Mutating a nanobody against a Streptomyces YciI family protein

The binder covers a patch of a Streptomyces YciI family protein where one face of a helix lies beside a beta sheet. Glycine, alanine and valine give the helix face a low, nonpolar profile, while a neighbouring strand offers backbone groups, an aspartate and a histidine. The binder is a nanobody of 122 residues, numbered sequentially along the chain, as is the target. Nothing here has been measured: all structures and outcomes are computational predictions.

Target sequence: MAKFMFLLYEDETPYIDGGDDYNNQMGKLHGEFVAANQPAVIDGHGLQLTSSACSVREGVVHNTPFAESPHPLGGYYLVEAPDMAAAVELAKRVPVVNGGVEVRPIETFEGGR

Starting nanobody: DVQLVESGGGSVQAGGSLRLSCAASGRISGIKLKAWFRQAPGKEREFVVAIILLAEYESYADSVKGRFTISVDNAKDTVYLQMNSLKPEDTAVYYCAASTGFNIMGGDFDYWGLGTQVTVSS

Modelled complex:
């Protein structure tokens, strides 16, 4: 078993325009994804909108996300899967909005270091 | 910070029942999970049960399956633990927890109560 980060890149416009009803609907879809894929899903969080973002580059603070994007980073999952292929199949089930999921293996180190 | 407050603990004979309640001292937005954990003297805190609120998915520890039931009252922001067929091994401090993430069994919850004592005598 290996650990993977799912980085969710989404268009946030529907979350802004859709109000509480849309946000609850998406919350339900994510809860259903997590429930259906236990015990593989270890953790996950939605992020606040990019209007809350700060980035720091060479010690300078910018009140923006690190990069301008039509699909900013909106959330993540931490998952456990036997390999990259299994992690990718799981990532296909994530309910993303006009975007996608980047699947990245998490580095491992020998115990005791 | 919002505080979770447990109630309903106490002493009961083996085979008996208790119902625990957990309410928040204020509103907590973005909560995805509510859970119960317990800690017996000299032991590590252990998972009892969690619920994914909007999906109504419940995950129970094997030691309590069939005996304990989690439920929620979203209008009151309150979570309950119905404990039936209690055993002396269920004696512990019971903690309510809530999370904005999906860390069902991990124990790294954002909000914790102070705990309520449950004592089951043989």
């Amino acid at each position: 078993m290996a650990k993977f980060m799912f980085l969710l890149y989404e268009d946030e416009t529907p979350y802004i325009d859709g109000g509480d009803d849309y946000n609850n609907q998406m919350g339900k879809l994510h809860g259903e994804f997590v429930a259906a894929n236990q015990p593989a899903v270890i953790d996950g969080h939605g992020l606040q909108l990019t209007s809350s973002a700060c980035s720091v580059r060479e010690g300078v603070v910018h009140n923006t996300p690190f990069a301008e994007s039509p699909h900013p980073l909106g959330g993540y999952y931490l998952v456990e899967a036997p390999d990259m292929a299994a992690a990718v199949e799981l990532a296909k089930r994530v309910p993303v909005v006009n975007g996608g999921v980047e699947v990245r293996p998490i580095e491992t180190f020998e115990g005791g270091r | 910070d919002v505080q979770l407050v447990e109630s309903g603990g106490g002493s009961v004979q083996a085979g008996g029942s208790l119902r625990l309640s957990c309410a928040a001292s204020g509103r907590i937005s973005g909560i995805k999970l509510k859970a119960w954990f317990r800690q017996a003297p000299g032991k590590e805190r252990e998972f009892v049960v969690a619920i994914i609120l909007l999906a109504e998915y419940e995950s129970y520890a094997d030691s309590v399956k069939g005996r304990f039931t989690i439920s929620v009252d979203n209008a009151k922001d309150t979570v309950y633990l119905q404990m039936n067929s209690l055993k002396p091994e269920d004696t512990a401090v019971y903690y309510c927890a809530a999370s904005t993430g999906f860390n069902i069994m991990g124990g790294d919850f954002d909000y914790w109560g102070l705990g309520t004592q449950v004592t089951v005598s043989s």

In the starting model, binder residues I52, L54, A55 and Y57 of the CDR2 loop lie along the target helix between G27 and A35. In CDR3, G101 makes a backbone hydrogen bond to target H45, F102 sits between helix and sheet, N103 rests against target D43, and I104 meets target Q38. Each variant is compared with the template, the best design up to that point.

Variant 1. I52->L with Y57->V ranks far lower than the starting design. Both CDR2 residues lie against target A35, and I52 also covers G31 and V34. The variant cannot be placed reliably on the target. Leucine branches differently from isoleucine and valine is much shorter than tyrosine, so either could spoil the fit to the helix.

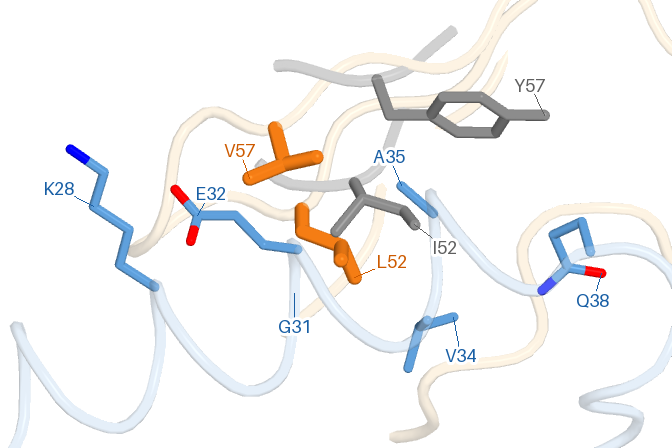
I52->L and Y57->V near target G31, V34 and A35, with old side chains in gray, new ones in orange and target residues in blue. In every panel, a dashed line is a polar contact in that particular model; the text follows the consensus of the predictions, so the two can differ.

Variant 2. N103->R, in CDR3, is expected to enhance affinity. Asparagine simply rests against target D43, whereas arginine keeps that contact and adds a salt bridge and a backbone hydrogen bond to the same residue. Pairing a long, positive side chain with the aspartate probably outweighs the weakened contact between binder I104 and target Q38. This variant becomes the template.

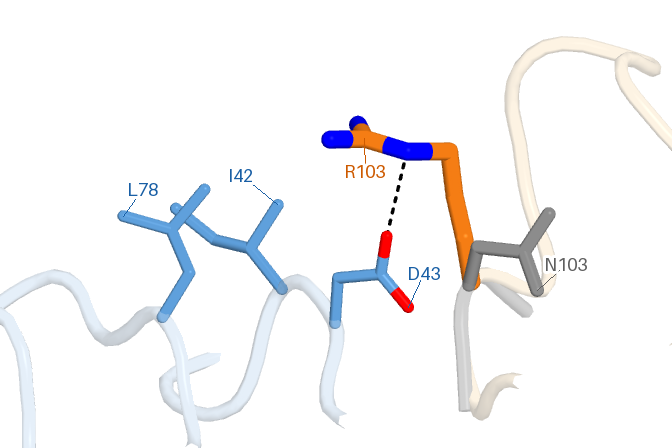
N103->R with target I42, D43 and L78.

Variant 3. With I104->Y, the design ranks much lower. In the template this CDR3 isoleucine only grazes target Q38, and with tyrosine the binding mode becomes uncertain. So light a contact does not explain the drop, though the ring may be too bulky for the loop to hold its shape.

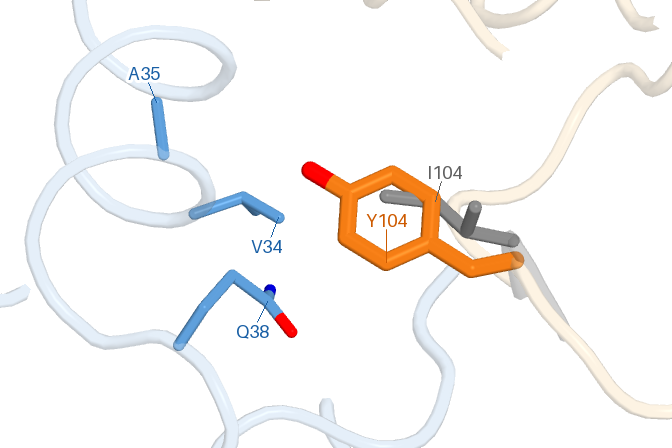
I104->Y beside target V34, A35 and Q38.

Variant 4. G101->N and F102->Y together are predicted to reduce affinity sharply. Binder G101 skims target D43, G44 and H45. F102 nestles against target H30, G31, V34, G44 and Y77, with backbone hydrogen bonds to D43 and G44. No dependable complex emerges for the variant. Adding a side chain to a glycine so near the strand could crowd it, but this pair cannot separate the two mutations.

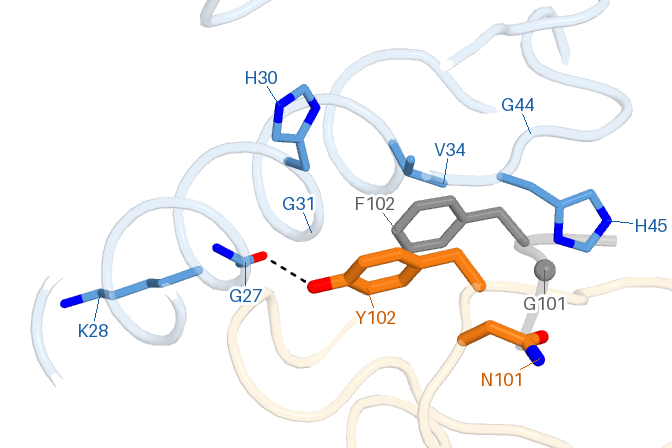
G101->N and F102->Y among target H30, G31, V34, G44 and H45.

Variant 5. F102->L ranks far below the template. The phenylalanine spans the target from H30, G31 and V34 on the helix to Y77 on the sheet, and with leucine the model finds no convincing placement. Leucine is hydrophobic too, which suggests that this shallow site needs the breadth and flatness of a ring.

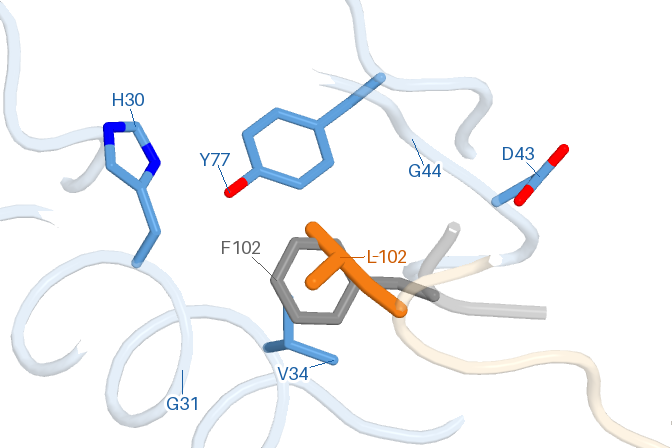
F102->L with target H30, G31, V34 and Y77.

Variant 6. Combining M105->L and D108->Y is expected to reduce affinity greatly. Neither CDR3 residue is in steady contact with the target, yet the variant has no well-defined binding mode. The contacts offer no explanation, although a change in loop shape is possible.

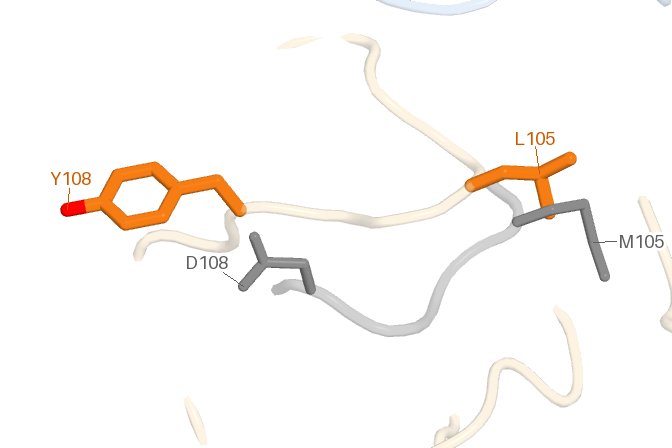
M105->L and D108->Y, with no target residue close enough to be drawn.

Variant 7. L54->M paired with M105->L also ranks far lower. Binder L54 lies over target G27 and K28, while M105 makes no lasting contact, and the variant's position on the target is unresolved. Flexible methionine may cover the helix less snugly than leucine, but its effect is not isolated.

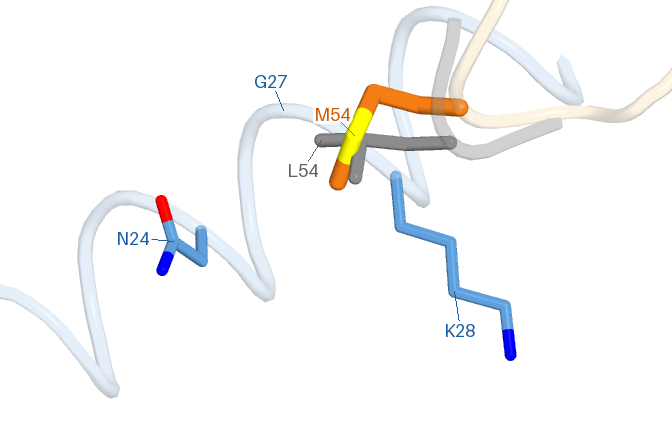
L54->M next to target N24, G27 and K28.

Variant 8. D108->Y on its own brings a large predicted reduction in affinity. The aspartate has no steady partner on the target, but replacing it again leaves the complex uncertain. This mutation alone could therefore account for variant 6. One possibility is that D108 helps organize CDR3 from within the binder.

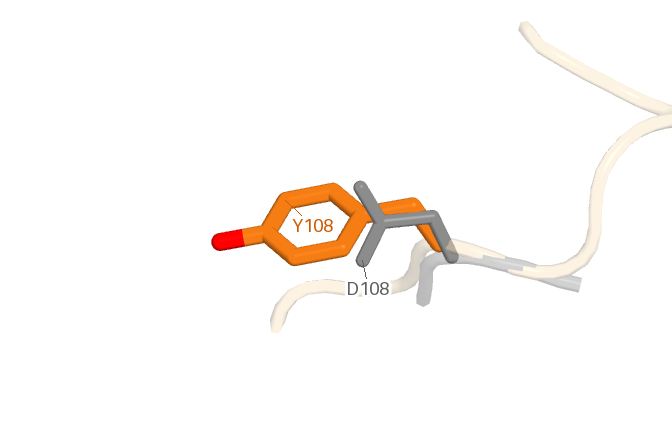
D108->Y, too far from the target for any of its residues to be drawn.

Variant 9. A55->F with M105->L ranks about level with the template. Binder A55 touches target G31 and E32, but the phenylalanine lies over G27, H30 and G31, and L105 brushes Q38 and P39. The whole binder shifts, so that its K32 gains a salt bridge to target D43 and a hydrogen bond to H45. Meanwhile binder I52 leaves target A35, and L54 leaves G27 and K28. The gains and losses appear to cancel, and M105->L is evidently tolerable in this setting. The template remains variant 2.

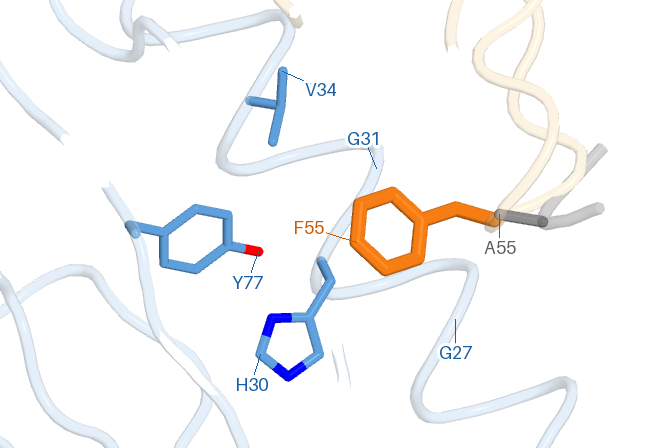
A55->F with target G27, H30, G31, V34 and Y77, the old binder laid onto the new pose.

Variant 10. For I52->E with A55->T, the ranking falls steeply. The original side chains cover target G31, E32, V34 and A35, and the variant yields no trustworthy pose. Glutamate would bring a negative charge onto a nonpolar patch near target E32, a likely cost, though the threonine may contribute.

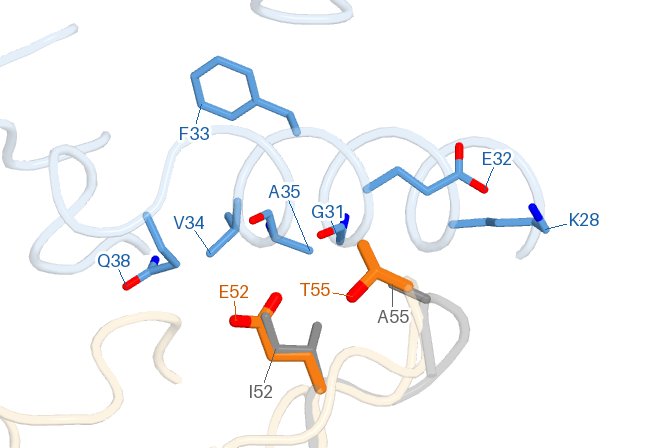
I52->E and A55->T by target G31, E32, V34 and A35, the variant laid onto the earlier design's pose.

Variant 11. I52->A and Y57->P are expected to reduce affinity severely. In the template, I52 covers target G31, V34 and A35, and Y57 reaches A35 and Q38. The variant cannot be positioned with confidence. Both replacements remove packing surface, and proline also constrains the backbone, so several causes are plausible.

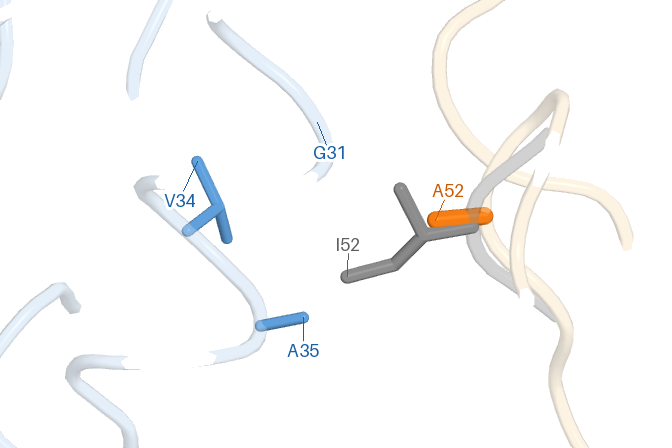
I52->A over target G31, V34 and A35, the variant laid onto the earlier design's pose.

Variant 12. R103->L ranks much lower. Arginine holds target D43 through packing, a backbone hydrogen bond and a salt bridge, while the leucine variant has no reliable binding mode. A nonpolar side chain cannot pair with the carboxylate, which supports the idea that charge matters here.

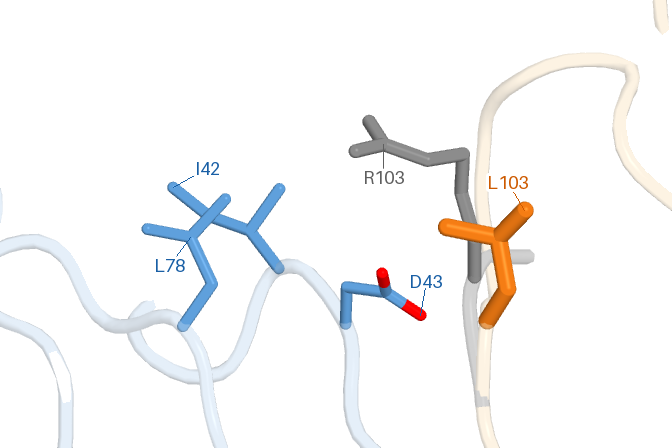
R103->L facing target I42, D43 and L78.

Variant 13. The single mutation I52->V is predicted to reduce affinity markedly. Valine is only one carbon smaller, yet the fit against target G31, V34 and A35 gives way to an uncertain complex. Since leucine, glutamate and alanine also appear here only in low-ranking variants, both the length and the branching of isoleucine may matter.

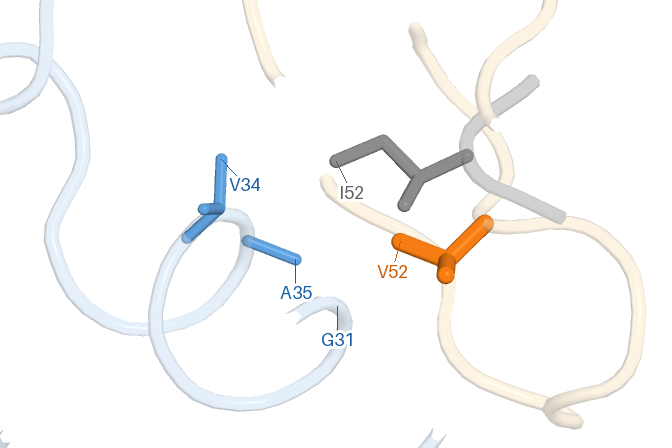
I52->V against target G31, V34 and A35.

Variant 14. T100->N with R103->Q ranks far lower. At binder position 100, faint contact with target G44 and H45 shrinks to H45 alone. Q103 merely skims target I42, D43 and H45, without the salt bridge or backbone hydrogen bond of arginine. Binder F102 also loses its hydrogen bond to D43 and its packing against G44 and Y77. The arginine may thus help seat its neighbour, although T100->N could share responsibility.

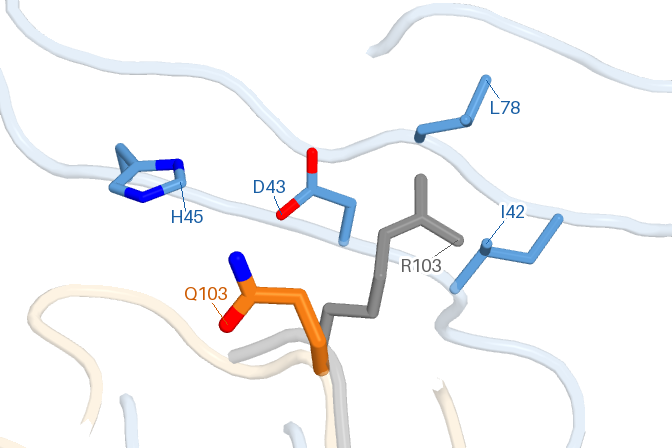
R103->Q with target I42, D43, H45 and L78.

Variant 15. F102->P is expected to reduce affinity by a wide margin. Phenylalanine supplies both a ring against the helix and backbone hydrogen bonds to target D43 and G44, and with proline no clear placement is found. Proline lacks the aromatic surface and the backbone NH, so it probably compromises both roles.

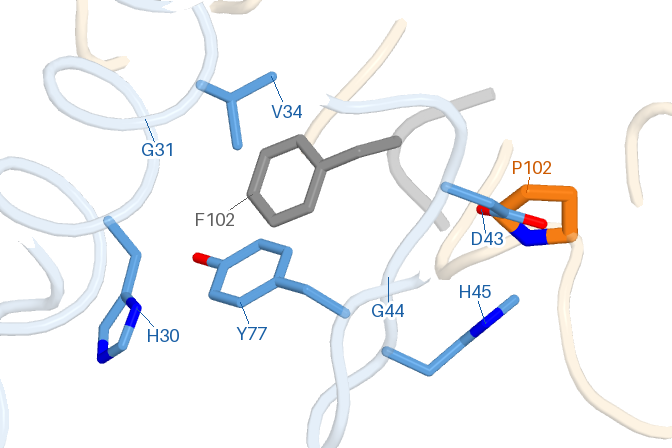
F102->P near target V34, D43, G44 and Y77, the variant laid onto the earlier design's pose.

Variant 16. A55->V with F102->Y ranks higher than the template. Valine keeps the contacts with target G31 and E32 and extends to K28. Tyrosine retains G31, V34, Y77 and both backbone hydrogen bonds, though it no longer packs against H30 or G44, and binder I52 loses G31. Fuller coverage of the helix may explain the gain, but neither mutation can be credited alone. Tyrosine is acceptable in this combination, which casts suspicion on G101->N in variant 4. Both mutations are kept.

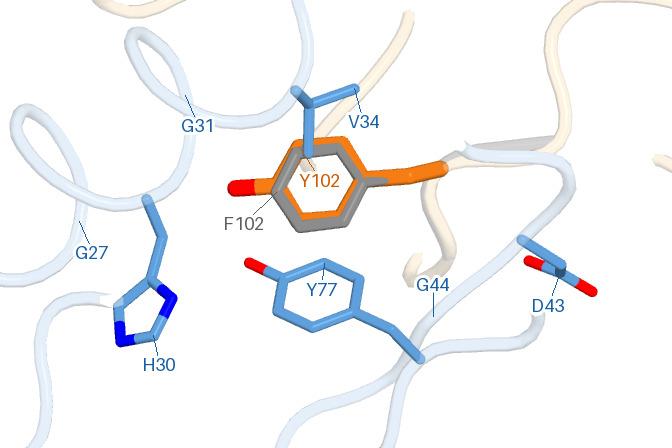
F102->Y among target G31, V34, D43, G44 and Y77.

The best design overall is variant 16, carrying A55->V, F102->Y and N103->R. It ranks far higher than the starting nanobody, and its predicted interface is moderately confident.

Final nanobody: DVQLVESGGGSVQAGGSLRLSCAASGRISGIKLKAWFRQAPGKEREFVVAIILLVEYESYADSVKGRFTISVDNAKDTVYLQMNSLKPEDTAVYYCAASTGYRIMGGDFDYWGLGTQVTVSS

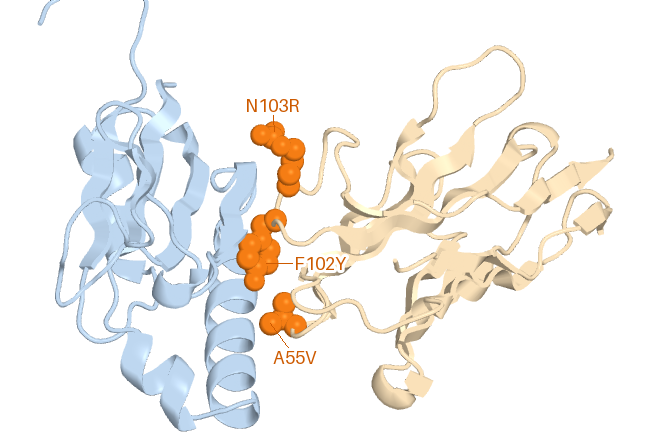
The whole final complex, with the target in pale blue, the binder in pale orange and the side chains that differ from the start as orange spheres.

For this target, the predictions favor close nonpolar coverage of the helix together with polar anchoring on the neighbouring strand. Binder position 102 carries both, with an aromatic ring against target G31, V34 and Y77 and a backbone that bonds to D43 and G44. Position 103 is best served by arginine, paired with target D43. Along the helix, the favored set is I52 over target V34 and A35, L54 over G27 and K28, a compact hydrophobic residue such as valine at 55, and Y57 reaching A35 and Q38.

The predictions argue against shortening I52, removing the ring at 102, losing the charge at 103, or placing tyrosine at 104 or 108. More tentatively, they favor keeping G101 and avoiding an acidic side chain at 52. Even binder residues with little or no target contact deserve care, since they may shape the loop that presents the anchors.